Client: My target is a bacterial YdhG-like domain-containing protein.

Target sequence: MASDFDQAFAQLKNVFARRLGHLAVSEDTPSIYSVSCRTPSPFPQHKGHAMWFGSVKKGKAYVSFHLMPLYMNPPLMSAVPPGLKKRMQGKTCFNFKTAPEPELLEQLGQLVEAAKKDWTLKKFL

Starting minibinder, 81 residues: SEELKKEMKELFKNAFDDPEKLLKKLEAGDEEAIEQTEPKIYMHIFHFDPDKAEKFKKLKGKEAVKALKKALKSLIEFANQ

Computed backbone of the complex, before any changes:
Amino acid sequence: MASDFDQAFAQLKNVFARRLGHLAVSEDTPSIYSVSCRTPSPFPQHKGHAMWFGSVKKGKAYVSFHLMPLYMNPPLMSAVPPGLKKRMQGKTCFNFKTAPEPELLEQLGQLVEAAKKDWTLKKFL
Amino acid sequence: SEELKKEMKELFKNAFDDPEKLLKKLEAGDEEAIEQTEPKIYMHIFHFDPDKAEKFKKLKGKEAVKALKKALKSLIEFANQ
């Protein structure tokens, strides 16, 4: 039986899965879907690791959608639409207990595309 | 380097509104606080040492929570320097 968490996870996973482009899937289980960059970070302290871009995690309290460029880019954070801001916990993730409304899924998709552009400019992606 | 330290303090400020209150929630076993804090701590560890960040990401259960609390305490101290 698909729970509200299972439905929310599937929908949020598709936000990333439909927009991978040059991103790679780094985790893909029933409870976590993670995407990472494929190219090494340009920063020497990252020791050639690729950056973690985002994830969807089915937790005990929420299904969470994480977008790491929001964490690292205050201007991108400022562009988050009001409907999504209501779902934010801290400054980096969006929490859901049920399948997101179609408008929120579209807004998350647009935010993912903006984040990909930001990290392409920064040479992380 | 000093530039890296400045960047890390700014990232901490952007990610955590009230890290002392968050630490108290983690100490109380607040599951929502645990789940919301793990990715933020991962990003901070990654900027210092990606190998440690990968080890941190693989921790589960009580070990993950213990490591999370320790990491947050350390970042609070770092940010207050």

Where does the binder sit?

Consultant: Its third helix lies across the target's Trp52, His66, Met68 and Tyr71, flanked by the target's His46 to Met51, Lys57 to Tyr62 and Gln89 to Thr92. Its first and fourth helices add contacts at the edges. Every structure and outcome here is a prediction, with no measured affinity behind it.

Client: I'll name the binder's residues first, then their target partners. Ala15 and Lys40 touch Tyr71, Glu35 hydrogen-bonds to the backbone of Lys60 and Ala61, and Asp51 pairs with Lys47. Is the binder improved by Ala15Phe/Glu35His/Lys40Gln/Asp51Tyr?

Consultant: It appears not; predicted binding worsens sharply, and no reliable pose emerges. Added bulk or lost polar contacts could be responsible. The starting design remains the incumbent, the design each mutant builds on and must beat.

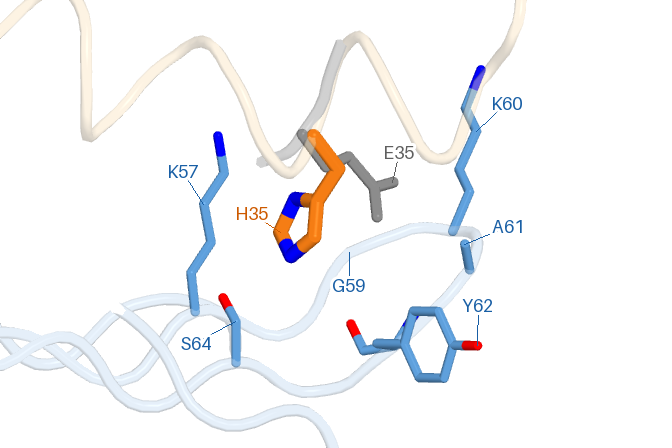
Glu35His laid onto the earlier pose near the target's Lys60, Ala61 and Tyr62, with the old side chain gray, the new one orange and target residues blue. The close-ups each come from a single predicted structure, whose polar contacts are dashed; the text goes by what most predictions agree on, which may be fewer bonds.

Client: Gln36 rests on the target's Gln89, and Phe46 on its His46, His49 and Met51. Which way does Gln36Asn/Phe46Trp move binding?

Consultant: Upward: predicted binding improves greatly, making this the incumbent. Trp46 keeps those partners and adds the target's Trp52, while Asn36 only grazes its neighbors. The larger ring plausibly fills this aromatic patch better, though the replacements arrive together.

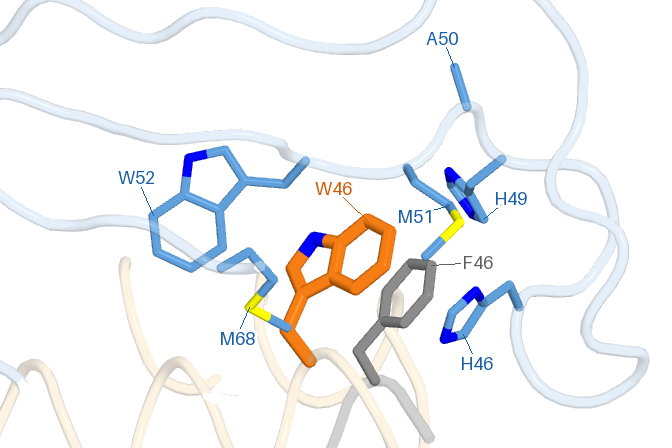
Phe46Trp among the target's His46, His49, Met51 and Trp52.

Client: Ala15 touches the target's Tyr71, and Glu35 bonds to the backbone of its Lys60 and Ala61. Would Ala15Asp/Glu35Asn tighten or loosen the grip?

Consultant: Loosen it severely, by prediction. With no trustworthy pose, I can't assign the loss to either replacement.

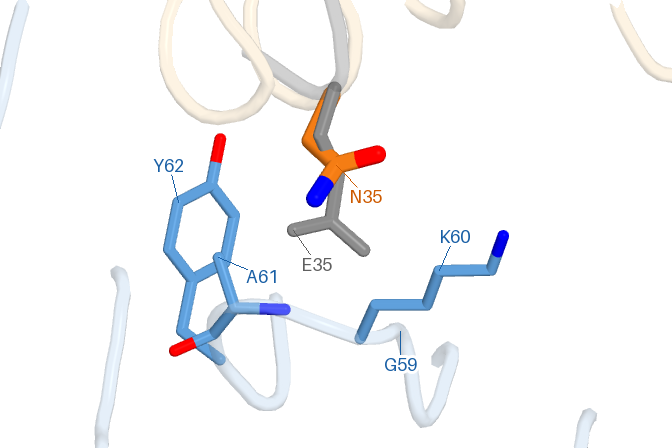
Glu35Asn laid onto the earlier pose beside the target's Gly59 to Tyr62.

Client: Met43 lies against the target's Trp52, His66, Met68 and Tyr71, and Ala15 against Tyr71. Does Ala15Asp/Met43Pro reduce affinity?

Consultant: Yes, computed affinity falls steeply, again without a convincing pose. Both this mutant and the previous one carry Asp15, which makes it a suspect in this setting but proves nothing.

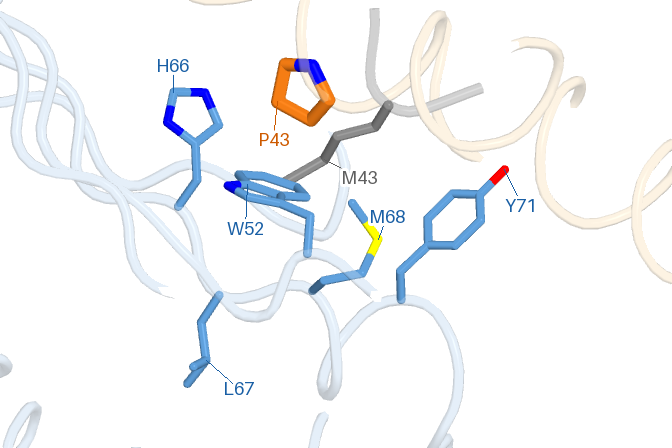
Met43Pro near the target's Trp52, His66, Met68 and Tyr71.

Client: Glu35 holds the target's Gly59 to Ala61 turn, while Lys40 just brushes its Thr92 and Cys93. How would you classify the effect of Glu35Trp/Lys40Leu on binding?

Consultant: Decreased, in the prediction. Trp35 meets the target's Gly59 and Tyr62, and Leu40 its Gly90 and Thr92. The backbone hydrogen bonds vanish, and hydrophobic bulk seems a poor substitute on these polar edges.

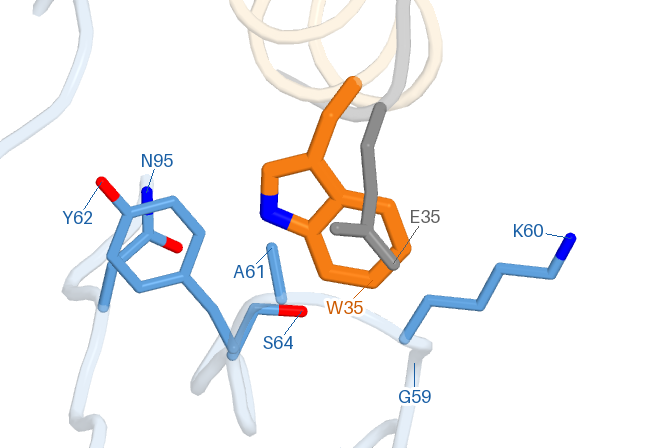
Glu35Trp beside the target's Gly59, Lys60 and Tyr62.

Client: His47 hydrogen-bonds to the target's Gln45 and His46 and touches its Phe43 and Met72; Lys40 has only glancing contacts. Does Lys40Val/His47Tyr improve the binder?

Consultant: It appears not; predicted binding hardly changes, so the incumbent stays. Tyr47 retains the backbone bonds and reaches the target's Met68 and Tyr71, while Val40 makes little contact. The binder's Asp49 loses its salt bridge to Lys47, so gains and losses may cancel.

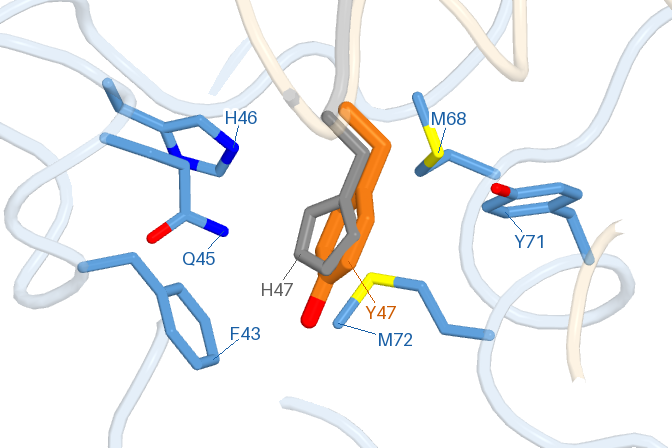
His47Tyr among the target's Gln45, His46, Met68, Tyr71 and Met72.

Client: Asn14 touches the target's Pro74, and Met43 sits between its Trp52 and Tyr71. In which direction does Asn14Leu/Met43Val shift binding?

Consultant: Downward: modelled binding deteriorates badly, with no dependable pose. Branched valine may fit the center poorly, but Leu14 could equally be at fault.

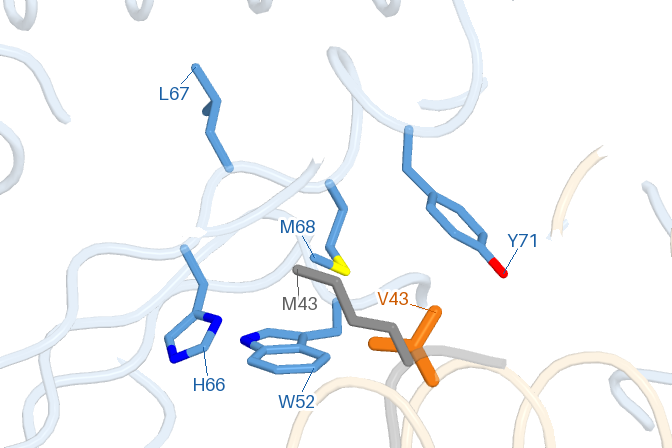
Met43Val near the target's Trp52, His66, Met68 and Tyr71.

Client: Met43 and Trp46 share the target's Trp52, and Trp46 also covers its His46, His49 and Met51. Would Met43Phe/Trp46Tyr tighten or loosen the hold?

Consultant: It is predicted to loosen it greatly. Phe43 reaches the target's Met72 but loses His66. Tyr46 bonds to the backbone of the target's Ala50 and gives up the tryptophan's packing, probably a poor exchange.

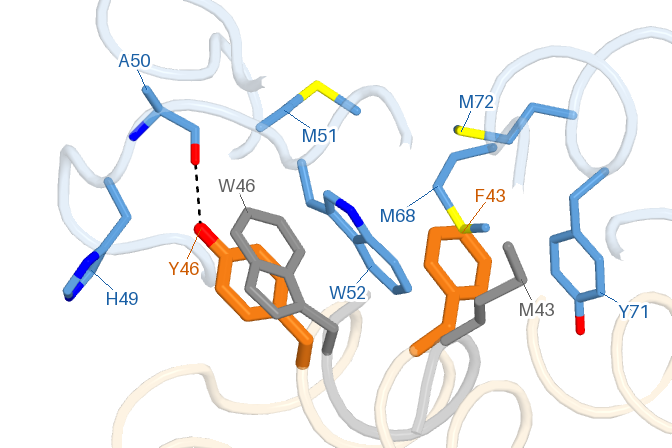
Met43Phe/Trp46Tyr with the target's Ala50, Trp52, Met68 and Tyr71.

Client: Lys40 skims the target's Thr92, and Met43 contacts its Trp52, His66, Met68 and Tyr71. Does Lys40Asp/Met43Leu lower affinity?

Consultant: Yes, it lowers the expected affinity. Asp40 hydrogen-bonds to Thr92, and Leu43 trades His66 for Thr92. The binder's Trp46 also slips off the target's Trp52, suggesting that changes here disturb neighboring packing.

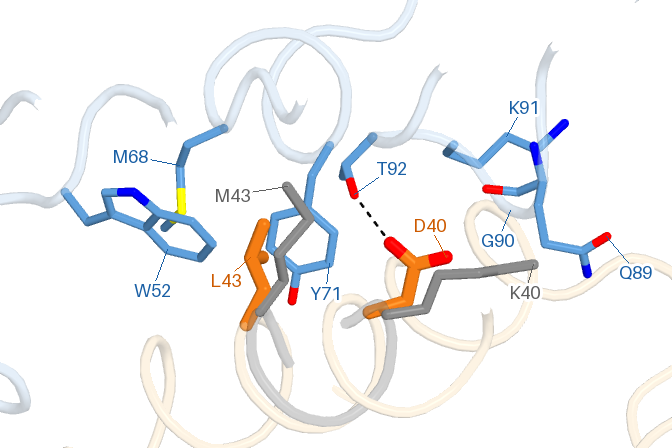
Lys40Asp/Met43Leu near the target's Trp52, Met68, Tyr71 and Thr92.

Client: His44 hydrogen-bonds to the target's Tyr71, and Asp49 forms a salt bridge with its Lys47. Is binding increased, decreased or unchanged by His44Leu/Asp49Glu?

Consultant: Decreased, as modelled. Neither new residue keeps a stable contact, and the binder's Trp46 leaves Trp52. Leucine's side chain cannot hydrogen-bond, and glutamate, although still acidic, may place its charge badly.

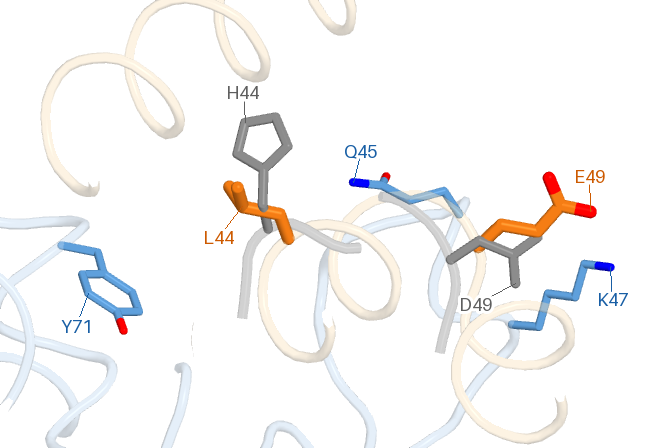
His44Leu/Asp49Glu near the target's Gln45, Lys47 and Tyr71.

Client: Glu35 grips the backbone at the target's Lys60 and Ala61, and Met43 occupies the patch around its His66. Is Glu35Asn/Met43Pro an improvement?

Consultant: It appears so; predicted binding improves, and this becomes the incumbent. Asn35 rests on Ala61, and Pro43 on the target's Trp52, His66, Tyr71 and Thr92. The binder's Pro39 gains a backbone hydrogen bond to His66, and its Glu31 a salt bridge to Lys60. Proline cannot donate a helical hydrogen bond, so it may reshape the helix usefully. Both replacements lost when paired with Asp15, which shows how much context matters.

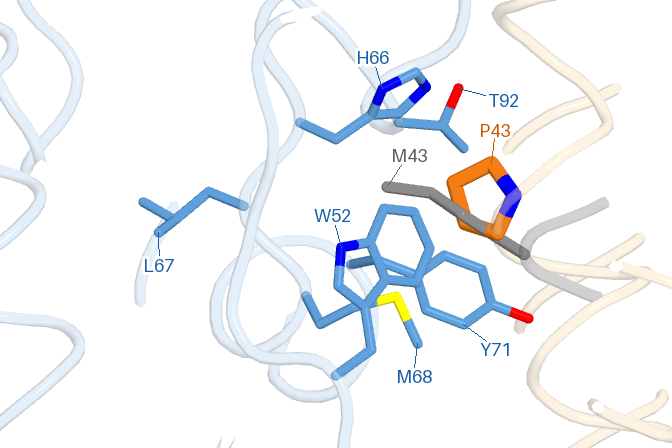
Met43Pro against the target's Trp52, His66, Tyr71 and Thr92.

Client: Leu4 now touches the target's Phe43, and Ala15 its Gly90. Which direction does binding take with Leu4Thr/Ala15Pro?

Consultant: Steeply downward, by prediction. The pose shifts, both new residues hardly reach the target, and the binder's Glu31 loses its salt bridge. A smaller side chain at one end of the first helix and proline at the other may unseat it.

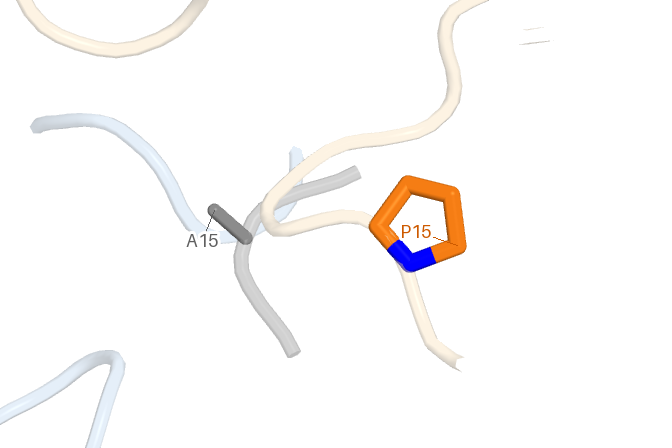
Ala15Pro with the old binder laid onto the new pose and no target residue close enough to draw.

Client: Pro50 leans on the target's His46 and His49, and Ala15 on its Gly90. Would Ala15Asp/Pro50Glu tighten or loosen the grip?

Consultant: Loosen it markedly, the prediction says, leaving no credible pose. Removing proline may cost both packing and a rigid start to the fourth helix, but its share is not isolated.

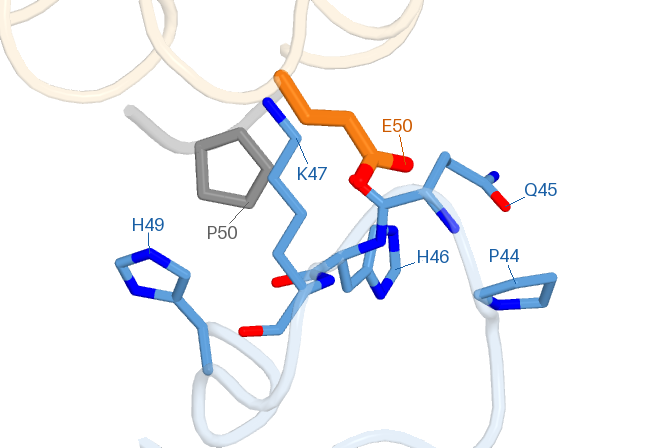
Pro50Glu laid onto the earlier pose near the target's His46, Lys47 and His49.

Client: Lys5 and Ile45 have no lasting contacts, Ala15 touches the target's Gly90, and Asn36 bonds to its Tyr62. Does Lys5Tyr/Ala15Asp/Asn36Gln/Ile45Leu reduce affinity?

Consultant: No, it raises predicted affinity and becomes the incumbent. Tyr5 meets the target's Gln45, Asp15 forms a salt bridge with its Lys91, and the binder's Leu4 and Glu7 reach Met72. Gln36 makes only faint contact, and Leu45 none that lasts. A better seated first helix is the likely reason. Asp15 can evidently be accommodated, though the contacts don't explain its earlier losses.

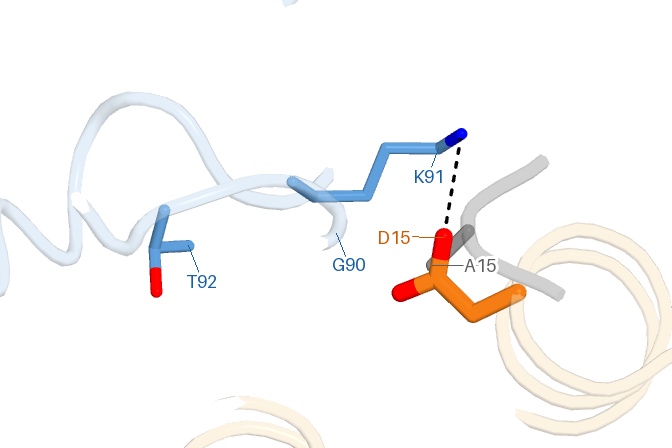
Ala15Asp beside the target's Gly90, Lys91 and Thr92.

Client: Asp15 pairs with the target's Lys91, Trp46 covers its His46, Met51 and Trp52, and Glu54 grazes its His49. The binder's Lys57 contacts the target's Ile32 and Lys57. How do you classify Asp15Gln/Trp46Phe/Glu54Asp/Lys57Ala?

Consultant: Predicted binding is greatly decreased, and no firm pose remains. Removing a charge pair while shrinking the aromatic ring and the lysine may simply take away too much.

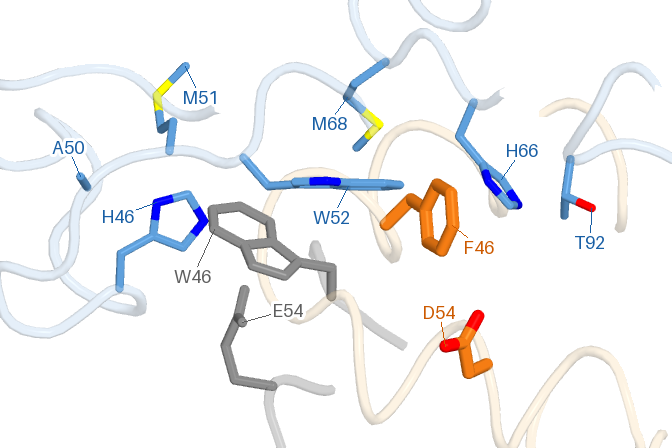
Trp46Phe/Glu54Asp with the target's His46, Met51 and Trp52.

Client: Trp46 has those same partners, and Asp49 pairs with the target's Lys47. Is the binder improved by Trp46Ala/Asp49Lys?

Consultant: It appears not; computed binding is far worse. Ala46 keeps only Trp52, Lys49 finds no steady partner, and the first helix loses contacts with the target's Met72. An emptied patch and a positive charge near Lys47 are both plausible causes.

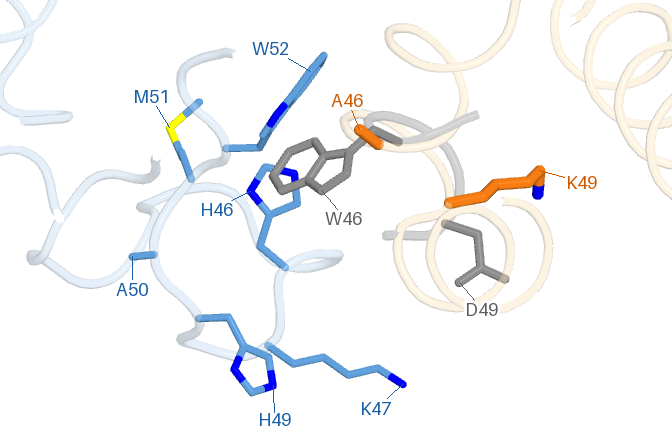
Trp46Ala/Asp49Lys near the target's His46, Lys47, Met51 and Trp52.

Client: Leu4 nestles against the target's Phe43, Gln45 and Met72, while the binder's Lys60 has no regular partner. Which way does Leu4Ala/Lys60Ile send binding?

Consultant: Downward: predicted binding deteriorates sharply. Neither new residue holds a contact. Alanine is probably too short for this hydrophobic patch, consistent with the Thr4 mutant, although Ile60 could affect the binder's fold.

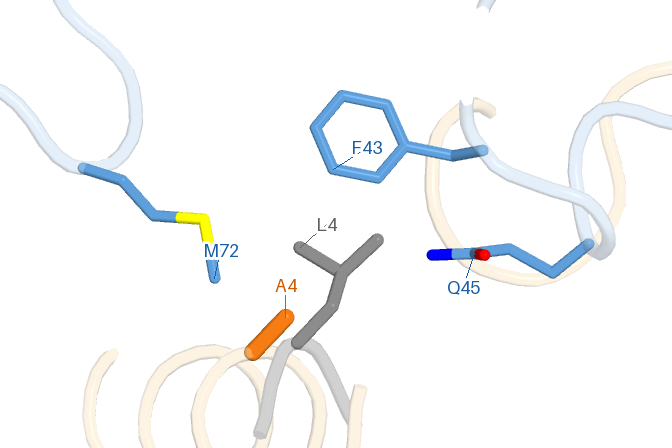
Leu4Ala with the target's Phe43, Gln45 and Met72.

Client: Asn35 rests on the target's Ala61, and Lys40 on its Gln89 and Gly90. Would Asn35Gly/Lys40Leu tighten or loosen the hold?

Consultant: Loosen it, as computed. Gly35 scarcely reaches the target, Leu40 keeps only Gln89, and the first helix loses contacts with the target's Gln45 and Met72. Glycine may also make the third helix less stable.

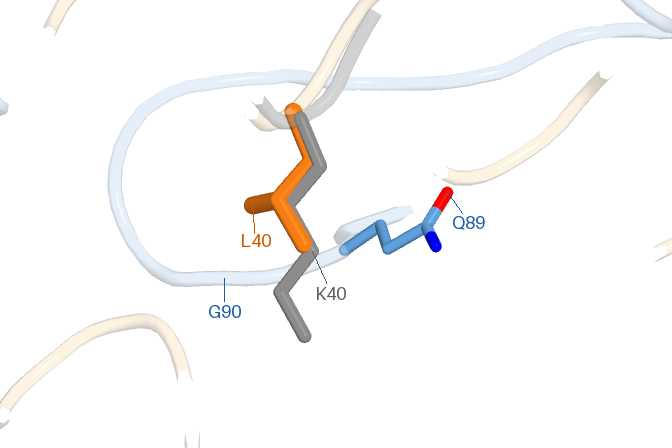
Lys40Leu beside the target's Gln89 and Gly90.

Client: Ser1 and His44 graze the target's Gln45 and Tyr71 respectively, Glu38 pairs with its Lys57, and Tyr42 lies on its Trp52. Does Ser1Tyr/Glu38Gln/Tyr42Phe/His44Ile reduce affinity?

Consultant: Yes, predicted affinity drops heavily. Phe42 keeps Trp52 and Tyr1 brushes the target's Pro44, but Gln38 and Ile44 hold nothing. The salt bridges from the binder's positions 38 and 15 both disappear, which may account for much of the loss.

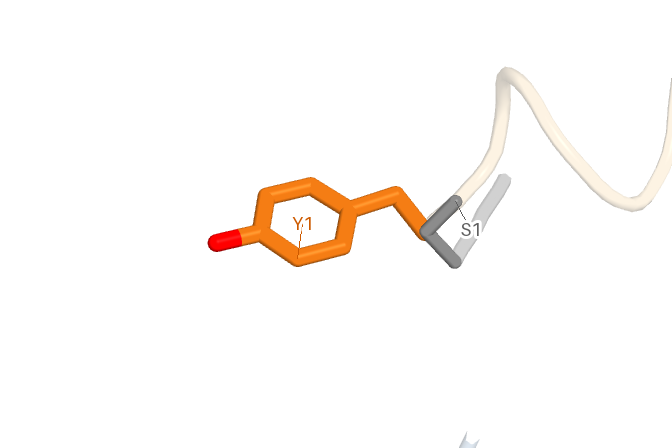
Ser1Tyr, with no target residue close enough to draw.

Client: Which design comes out best overall?

Consultant: The one carrying Lys5Tyr/Ala15Asp/Glu35Asn/Met43Pro/Ile45Leu/Phe46Trp, with position 36 back at glutamine. It is predicted to bind far better than the start, with a confidently modelled interface.

Final sequence: SEELYKEMKELFKNDFDDPEKLLKKLEAGDEEAINQTEPKIYPHLWHFDPDKAEKFKKLKGKEAVKALKKALKSLIEFANQ

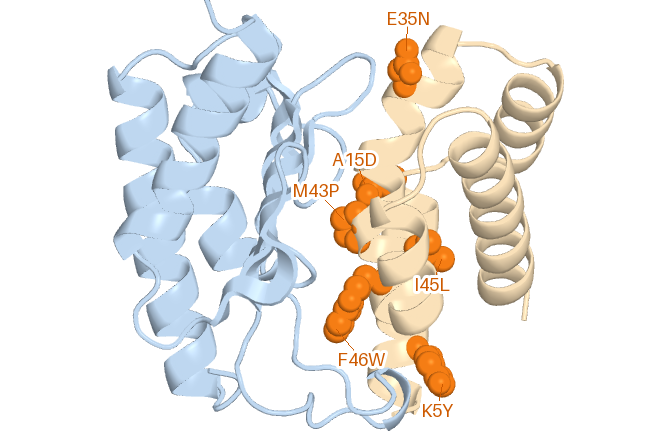
The final complex, with the target pale blue, the binder pale orange and side chains that differ from the start as orange spheres.

Client: What does this target want from a binder?

Consultant: The predictions favor a packed center, with the binder's Trp46 on the target's His46, Met51 and Trp52, and an aromatic residue at 42 on Trp52. They favor Pro43 against the target's His66 and Met68, in company with Asn35. The binder's His47 bonds to the target's His46, with tyrosine apparently tolerated, and Pro50 rests alongside. On the first helix, Leu4, Met8 and Leu11 supply hydrophobic cover around the target's Met72.

Around the rim, they favor acids facing the target's lysines: Asp15 to Lys91, Glu31 to Lys60, Glu38 to Lys57, and Asp49 and Asp51 to Lys47. They disfavor shrinking the binder's positions 4 and 46, disturbing those charge pairs, and putting bulk or glycine at 35. Every mutant changes several residues, so these preferences are inferences, and Asp15 and Pro43 help or hurt only as parts of particular combinations.